# A minibinder for a Corynebacterium polyketide cyclase/dehydrase

The target is a polyketide cyclase/dehydrase from Corynebacterium, possibly one domain of the full protein. The site spans helices, strands and loops, mixing hydrophobic side chains with polar and charged ones.

Target sequence: MSFKTENSAAVTIHAGERAILGVVTDLERLPSWNPAFSFVSPPRADGSHALTVQKVLNGTIVAAASETSTGHVVDFEIDIPGLREHSSFLLESQLDGTTRVTHRIRQAGTLSAVIGQREAALVPGKRLARLARFLETES

Starting minibinder, 65 residues: MTEKEKKKLKKKKMKKHKKLLKKRLKKQGRSDSEVQEAVKMAEKIFEKGDFYQEGSFSNFLDFFF

Predicted starting complex, target first:
Amino acid sequence: MSFKTENSAAVTIHAGERAILGVVTDLERLPSWNPAFSFVSPPRADGSHALTVQKVLNGTIVAAASETSTGHVVDFEIDIPGLREHSSFLLESQLDGTTRVTHRIRQAGTLSAVIGQREAALVPGKRLARLARFLETES
Amino acid sequence: MTEKEKKKLKKKKMKKHKKLLKKRLKKQGRSDSEVQEAVKMAEKIFEKGDFYQEGSFSNFLDFFF
């Protein structure tokens, strides 16, 4: 499919790396901080979760966390009708106890064409702002 | 707003957004088949979505991801 976008953003979240890791890997909590996702199921036998976007698009999400030399990365694969997303959160602890979080999103498919590059470029920053708000107000 | 008025507004918004989408993709040099495929996808999303009380398609996309 020739419709592709790749976008990224970064923010400093006033929370520790472990707390952020716990939130982003807990896929069933995704609708609690990102309202674009209306439902995420418990994990299936293969480790994937069913998900619903905006109450209209049903698909799957898988997450995998790994260590890096500077912290952790959590990788996601989202598959919904007309769109496949590969995305990540890179978590890097700072000396002051905050965490630098970089969110990268690659999307492909016909739905990516409907969204368009202008709107897609805003998504990483919007997700990071939603995540930061959730982490900084939940404590 | 009545159900009849909601359907009319939704159809009008759908027609407008399909026209803009088609124009944007043609300007990017997309083939006729790619444009047609994207328009069909937009139709499916608009049919299922609840856009009649939202401001614009851009506002809807803000909550898409």

On the target, strands contribute V53, V56, L57, I80 and L83, while helices supply T110, L111, V114, I115 and the charged E119, K126, R127 and R130. Loops add F3, Q54 and P81, among others. All structures and binding changes here are computational predictions, not observations. Each round mutates the current lead, the best binder so far.

## Round 1: F64W

Binder F64, in the C-terminal loop, rests against target V53, Q54, L57 and L111. F64W is predicted to have essentially no effect on binding, so the starting design remains the current lead.

The larger indole reaches target I80 and I115 but gives up Q54. The extra hydrophobic contact may be offset by the cost of accommodating a bigger ring.

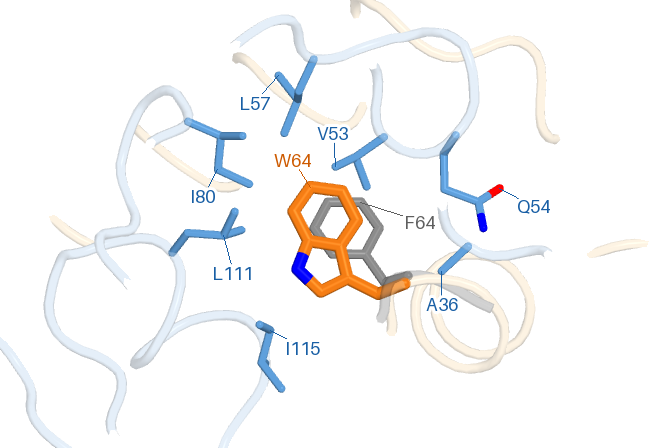
F64W, with the old side chain in gray, the new one in orange, and target residues including V53, L57, I80 and L111 in blue. Here and below, any dashes link polar atoms that lie close in one sampled model; the text counts only contacts that most of the models share.

## Round 2: D62E

Binder D62, in helix 3, forms a salt bridge with target K126 and a backbone hydrogen bond to R130, but sits near the like-charged E119. In silico, the D62E variant's affinity improves over the current lead, and the mutation is carried forward.

Glutamate lies against target E119 and hydrogen bonds to K126 through its backbone, without the salt bridge. Among other shifts, binder F60 now meets target V56. Since the charge is unchanged, the benefit may come from the way this helix settles.

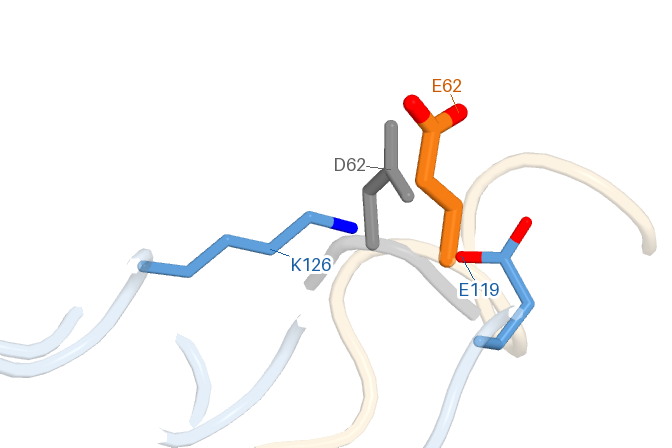
D62E beside target E119 and K126.

## Round 3: I45F

Binder I45, in helix 2, contacts target L111. The prediction flags I45F as a possible affinity loss, and the current lead stands.

The ring adds target L57, but contacts shift elsewhere: binder L61 gains target I115, for instance, while binder F60 loses target V56. Phenylalanine may be too bulky to fit without disturbing its neighbors.

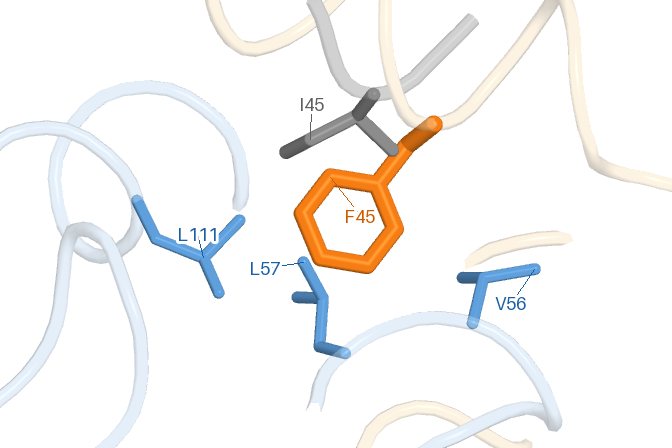
I45F with target V56, L57 and L111.

## Round 4: E37A

Binder E37, also in helix 2, leans on target T110 and hydrogen bonds to it. The E37A variant's computed affinity probably sinks below that of the current lead, so glutamate stays.

Alanine only grazes target T110. A methyl group cannot accept a hydrogen bond from threonine, which plausibly accounts for the loss.

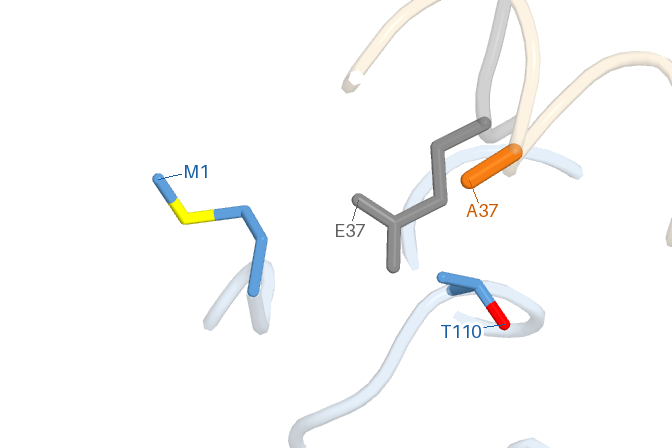
E37A near target M1 and T110.

## Round 5: F63N

Binder F63, at the end of helix 3, touches target P35 and R130, and its backbone hydrogen bonds to Q54. Predicted affinity for the target after F63N is greatly improved, making this the current lead.

Asparagine keeps the backbone bond and sheds the ring's contacts. Binder M41 gains target P81 and binder L61 gains target I115, although binder E37 eases off target T110. Perhaps a smaller, polar residue here lets the hydrophobic face seat more closely.

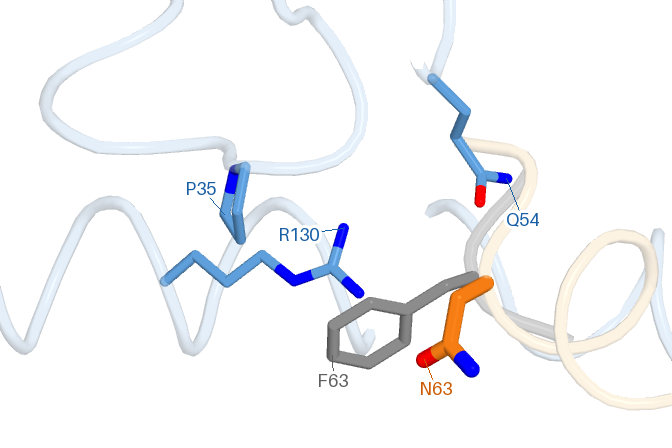
F63N with target P35, Q54 and R130.

## Round 6: F60N

Binder F60, in helix 3, lies across target Q54 and V56 and makes a backbone hydrogen bond to Q54. The F60N variant is one to drop, as it is predicted to bind far worse.

Asparagine just brushes target Q54, and binder M41 loses target P81. The short amide probably cannot cover the valine as the ring does, so the substitution that suits binder position 63 does not transfer here.

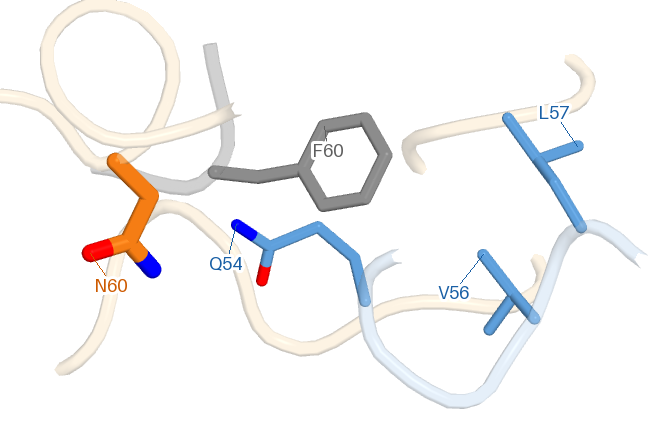
F60N with target Q54, V56 and L57.

## Round 7: F60K

The same ring over target Q54 and V56 now gives way to a long, charged side chain. F60K is predicted to weaken binding sharply, and phenylalanine is retained.

Lysine finds no stable partner. Binder E62 gains a salt bridge to target K126, and binder N63 a hydrogen bond to target R130, but these apparently cannot replace the ring's nonpolar contact.

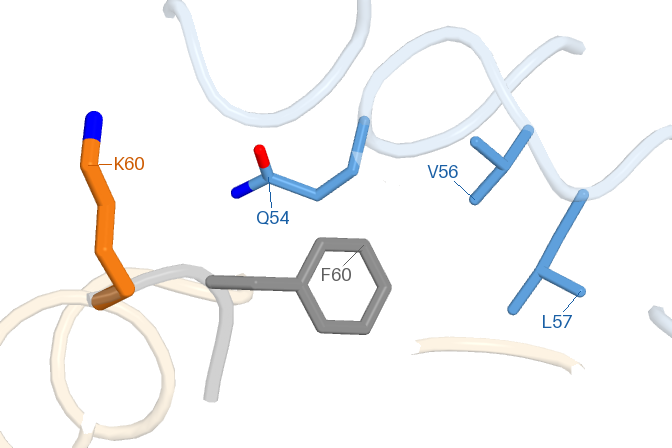
F60K with target Q54, V56 and L57.

## Round 8: I45L and F64I

In the current lead, binder I45 only skims target V56, L111 and V114, while binder F64 sits among target V53, L57, I80, L111 and I115. In silico, affinity improves with I45L and F64I together, and both are carried forward.

Binder L45 engages target L57 and L111, and binder I64 keeps target V53, L111 and I115. Binder F65 picks up target I80 and a backbone hydrogen bond to R127. The two aliphatic side chains may fit this hydrophobic patch better, but neither mutation can be credited alone.

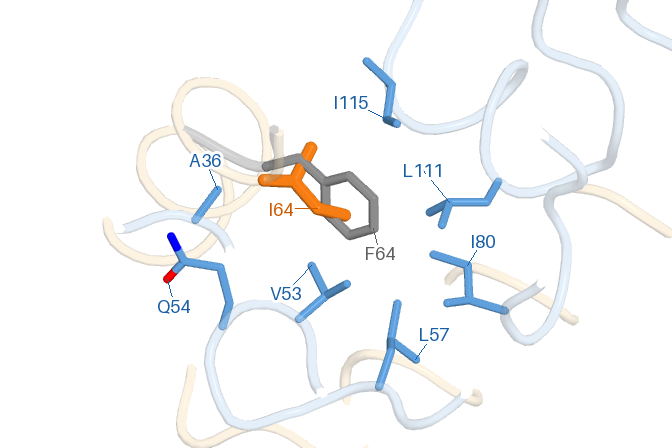
F64I among target V53, L57, I80, L111 and I115.

## Round 9: E34W

Binder E34, in helix 2, rests on target F3, near the N terminus. The model flags a possible affinity loss for E34W, which is not kept.

Tryptophan retains target F3 and adds M1 and A113. The contacts do not explain the decline; touching more of the target is no guarantee of a gain.

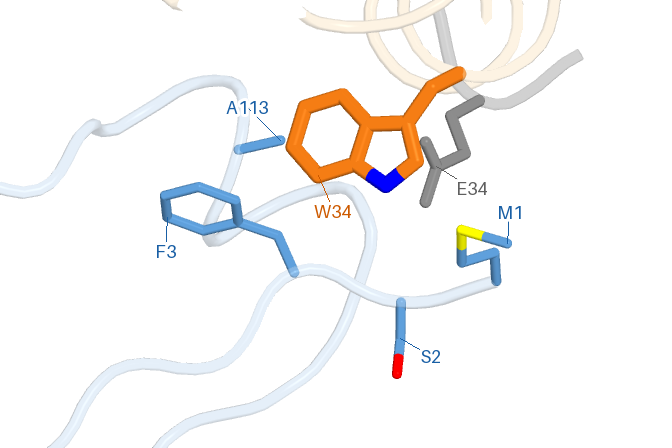
E34W with target M1, S2, F3 and A113.

## Round 10: R24L and I64L

Binder R24, in helix 1, hydrogen bonds to the backbone of target A113 and V114, and binder I64 contacts target V53, L111 and I115. With R24L and I64L, modelled affinity probably sinks far below that of the current lead, so neither is adopted.

Binder L24 makes no lasting contact, and binder L64 trades target V53 for Q54. Leucine cannot replace arginine's hydrogen bonds, which is a plausible cause, but the altered branching at position 64 could also contribute.

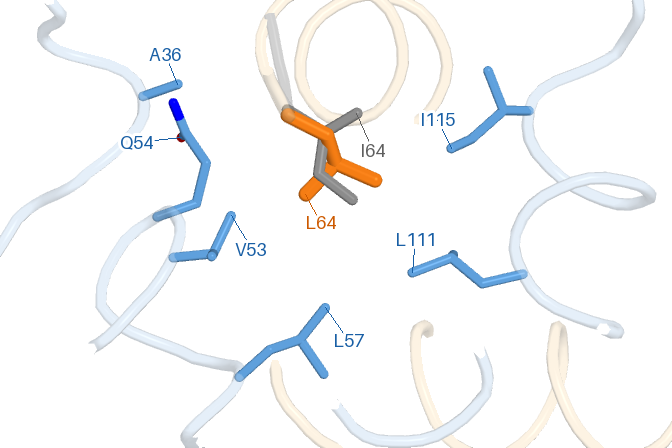
I64L with target V53, Q54, L111 and I115.

## Round 11: L45R

Binder L45 nestles against target L57 and L111. Predicted affinity after L45R is greatly reduced, and leucine stays.

The variant cannot be placed reliably on the target, so its contacts are uncertain. A reasonable inference is that a charged guanidinium group is poorly tolerated against these leucines.

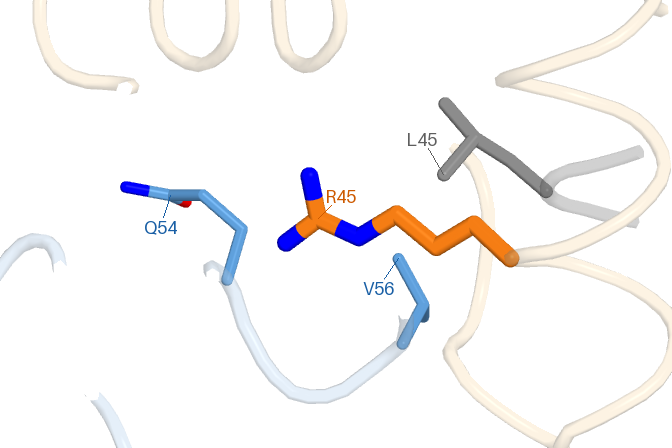
L45R near target Q54 and V56, with the old binder laid onto the new pose.

## Round 12: F65N

The binder's last residue, F65, contacts target F37, I80, L83, Q107, I115 and V123, while its backbone hydrogen bonds to N34, R127 and R130. The F65N variant brings no predicted gain or loss, leaving the current lead in place.

Asparagine preserves the backbone bonds and the contact with target V123, and adds side-chain hydrogen bonds to Q107 and R127. These polar interactions may compensate for the lost hydrophobic burial.

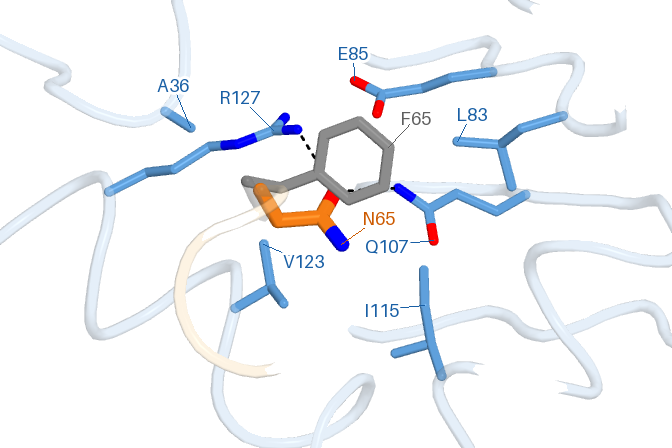
F65N with target L83, Q107, I115, V123 and R127.

## Round 13: A38S

Binder A38, in helix 2, makes only glancing contact with target F3, T110, A113 and V114. A38S has no appreciable effect on computed binding and is not carried forward.

Serine brushes the same residues. It is probably small enough to fit, and its hydroxyl finds no hydrogen bond on the target.

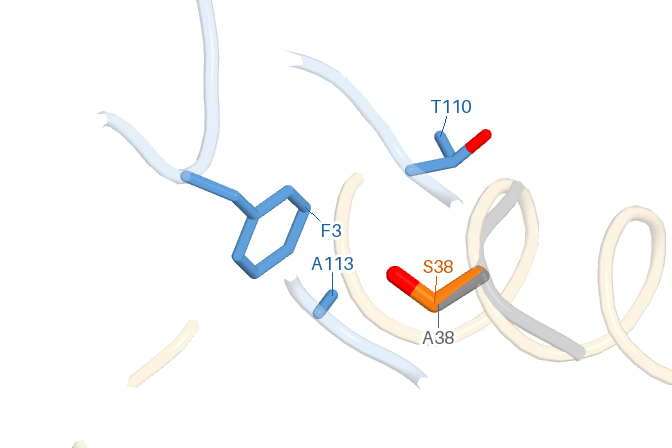
A38S near target F3, T110 and A113.

## Round 14: F65L

Leucine now replaces the binder's terminal ring, which sits among target F37, I80, L83 and their neighbors. In silico, the F65L variant's affinity is on par with the current lead, which keeps phenylalanine.

The side-chain packing disappears, but backbone hydrogen bonds to target N34 and R127 survive. Leucine offers no polar compensation, so this result and F65N together suggest that the terminal backbone matters more than the side chain.

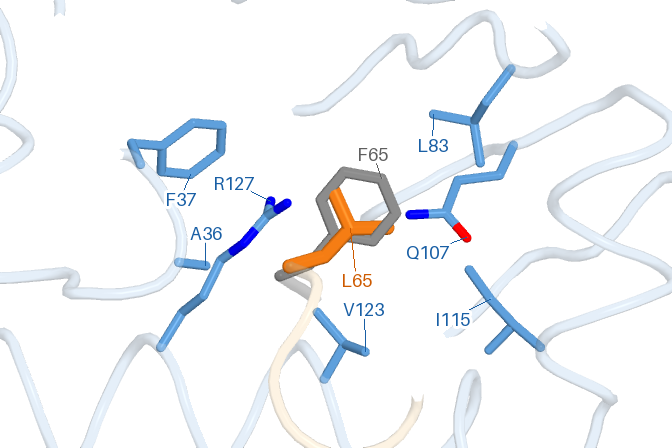
F65L with target F37, L83, Q107, V123 and R127.

## Round 15: K48W

Binder K48, in helix 2, lies against target V56. The prediction flags K48W as possibly neutral for affinity, and lysine is retained.

Tryptophan contacts target L57 and P81 instead, while binder I64 loses target V53. This looks like an even exchange of contacts.

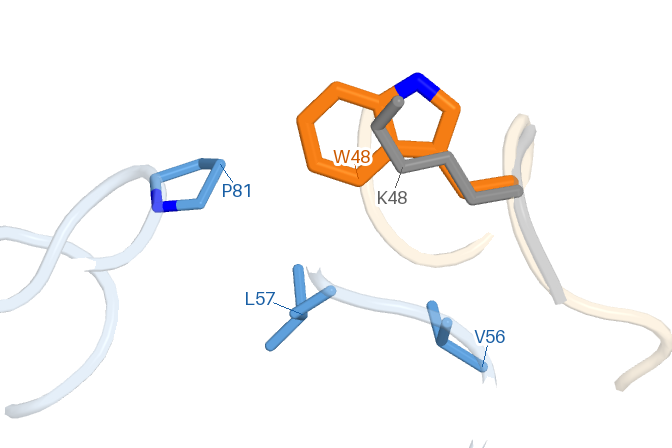
K48W with target V56, L57 and P81.

## Round 16: K48M and F60Q

Binder K48 and F60 both touch target V56, and the ring also covers target Q54. With K48M and F60Q, predicted affinity probably falls far below that of the current lead, and the pair is discarded.

Methionine reaches target V56 and L57, whereas glutamine holds no consistent contact. The other polar replacements at binder position 60 make F60Q the likelier cause, though this round does not separate the two.

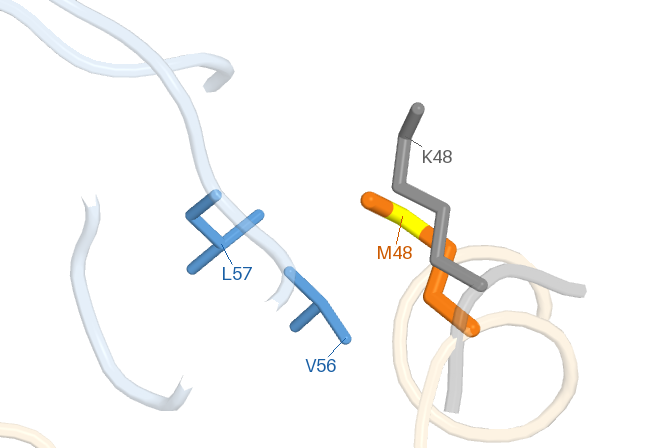
K48M beside target V56 and L57.

## Round 17: E34R

This mutation reverses the charge of binder E34, which rests on target F3. Computed affinity after E34R is essentially unchanged, so the current lead stands.

Arginine keeps target F3 and adds S2. Given the tryptophan result, this position seems to prefer a flexible polar side chain, with little regard for the sign of its charge.

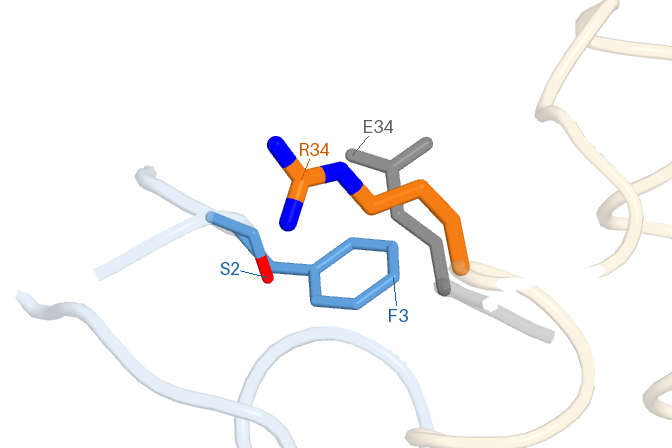
E34R beside target S2 and F3.

## Round 18: L61N

Binder L61, in helix 3, presses against target V114 and I115. The L61N variant is dropped, with far weaker predicted binding.

Asparagine leaves those residues for target E119. Binder R24 also loses its hydrogen bond to target V114, and binder M41 and L45 lose target P81 and L111, respectively. The leucine may help hold the wider interface in register.

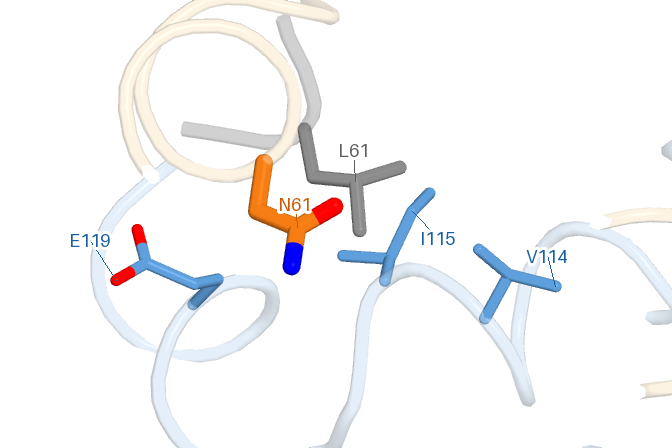
L61N with target V114, I115 and E119.

## The best design

The best of the series is the round 8 design, carrying I45L, D62E, F63N and F64I. It is predicted to bind far better than the start, and its interface is modelled with confidence.

Final sequence: MTEKEKKKLKKKKMKKHKKLLKKRLKKQGRSDSEVQEAVKMAEKLFEKGDFYQEGSFSNFLENIF

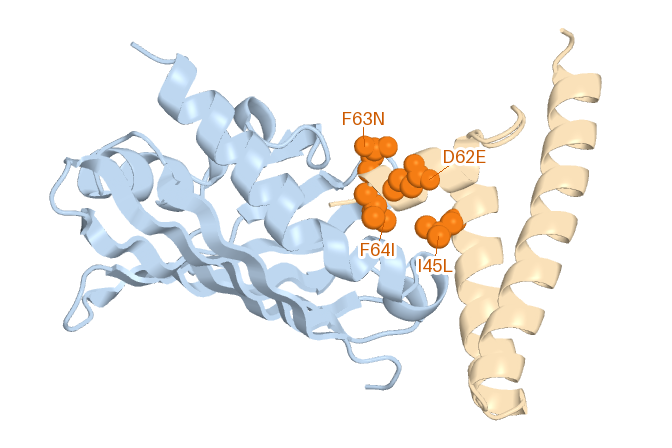
The final complex, with the target in pale blue, the binder in pale orange and the side chains that differ from the start as orange spheres.

## What this target wants from a binder

The predictions favor a hydrophobic face built from binder helices 2 and 3 and the tail. The clearest needs are phenylalanine at binder position 60, over target Q54 and V56, and leucine at 61, against target V114 and I115. Binder L45 and I64 are favored as a pair around target L111. Binder L21, M41 and F57 cover target V114, though none is varied here.

Among the binder's polar positions, the predictions prefer glutamate to aspartate at 62, asparagine to phenylalanine at 63 and, in an earlier lead, glutamate to alanine at 37. Binder R24 looks worth keeping for its bonds to the target backbone, although it is only tested in a double mutant. Position 65 accepts quite different side chains, all retaining backbone bonds to target N34 and R127.

The changes to avoid, by these predictions, are polar or charged residues at binder positions 45, 60 and 61, and bulky aromatics at 34 and 45. Tryptophan at 48 or 64 brings no expected benefit, so fit appears to count for more than size.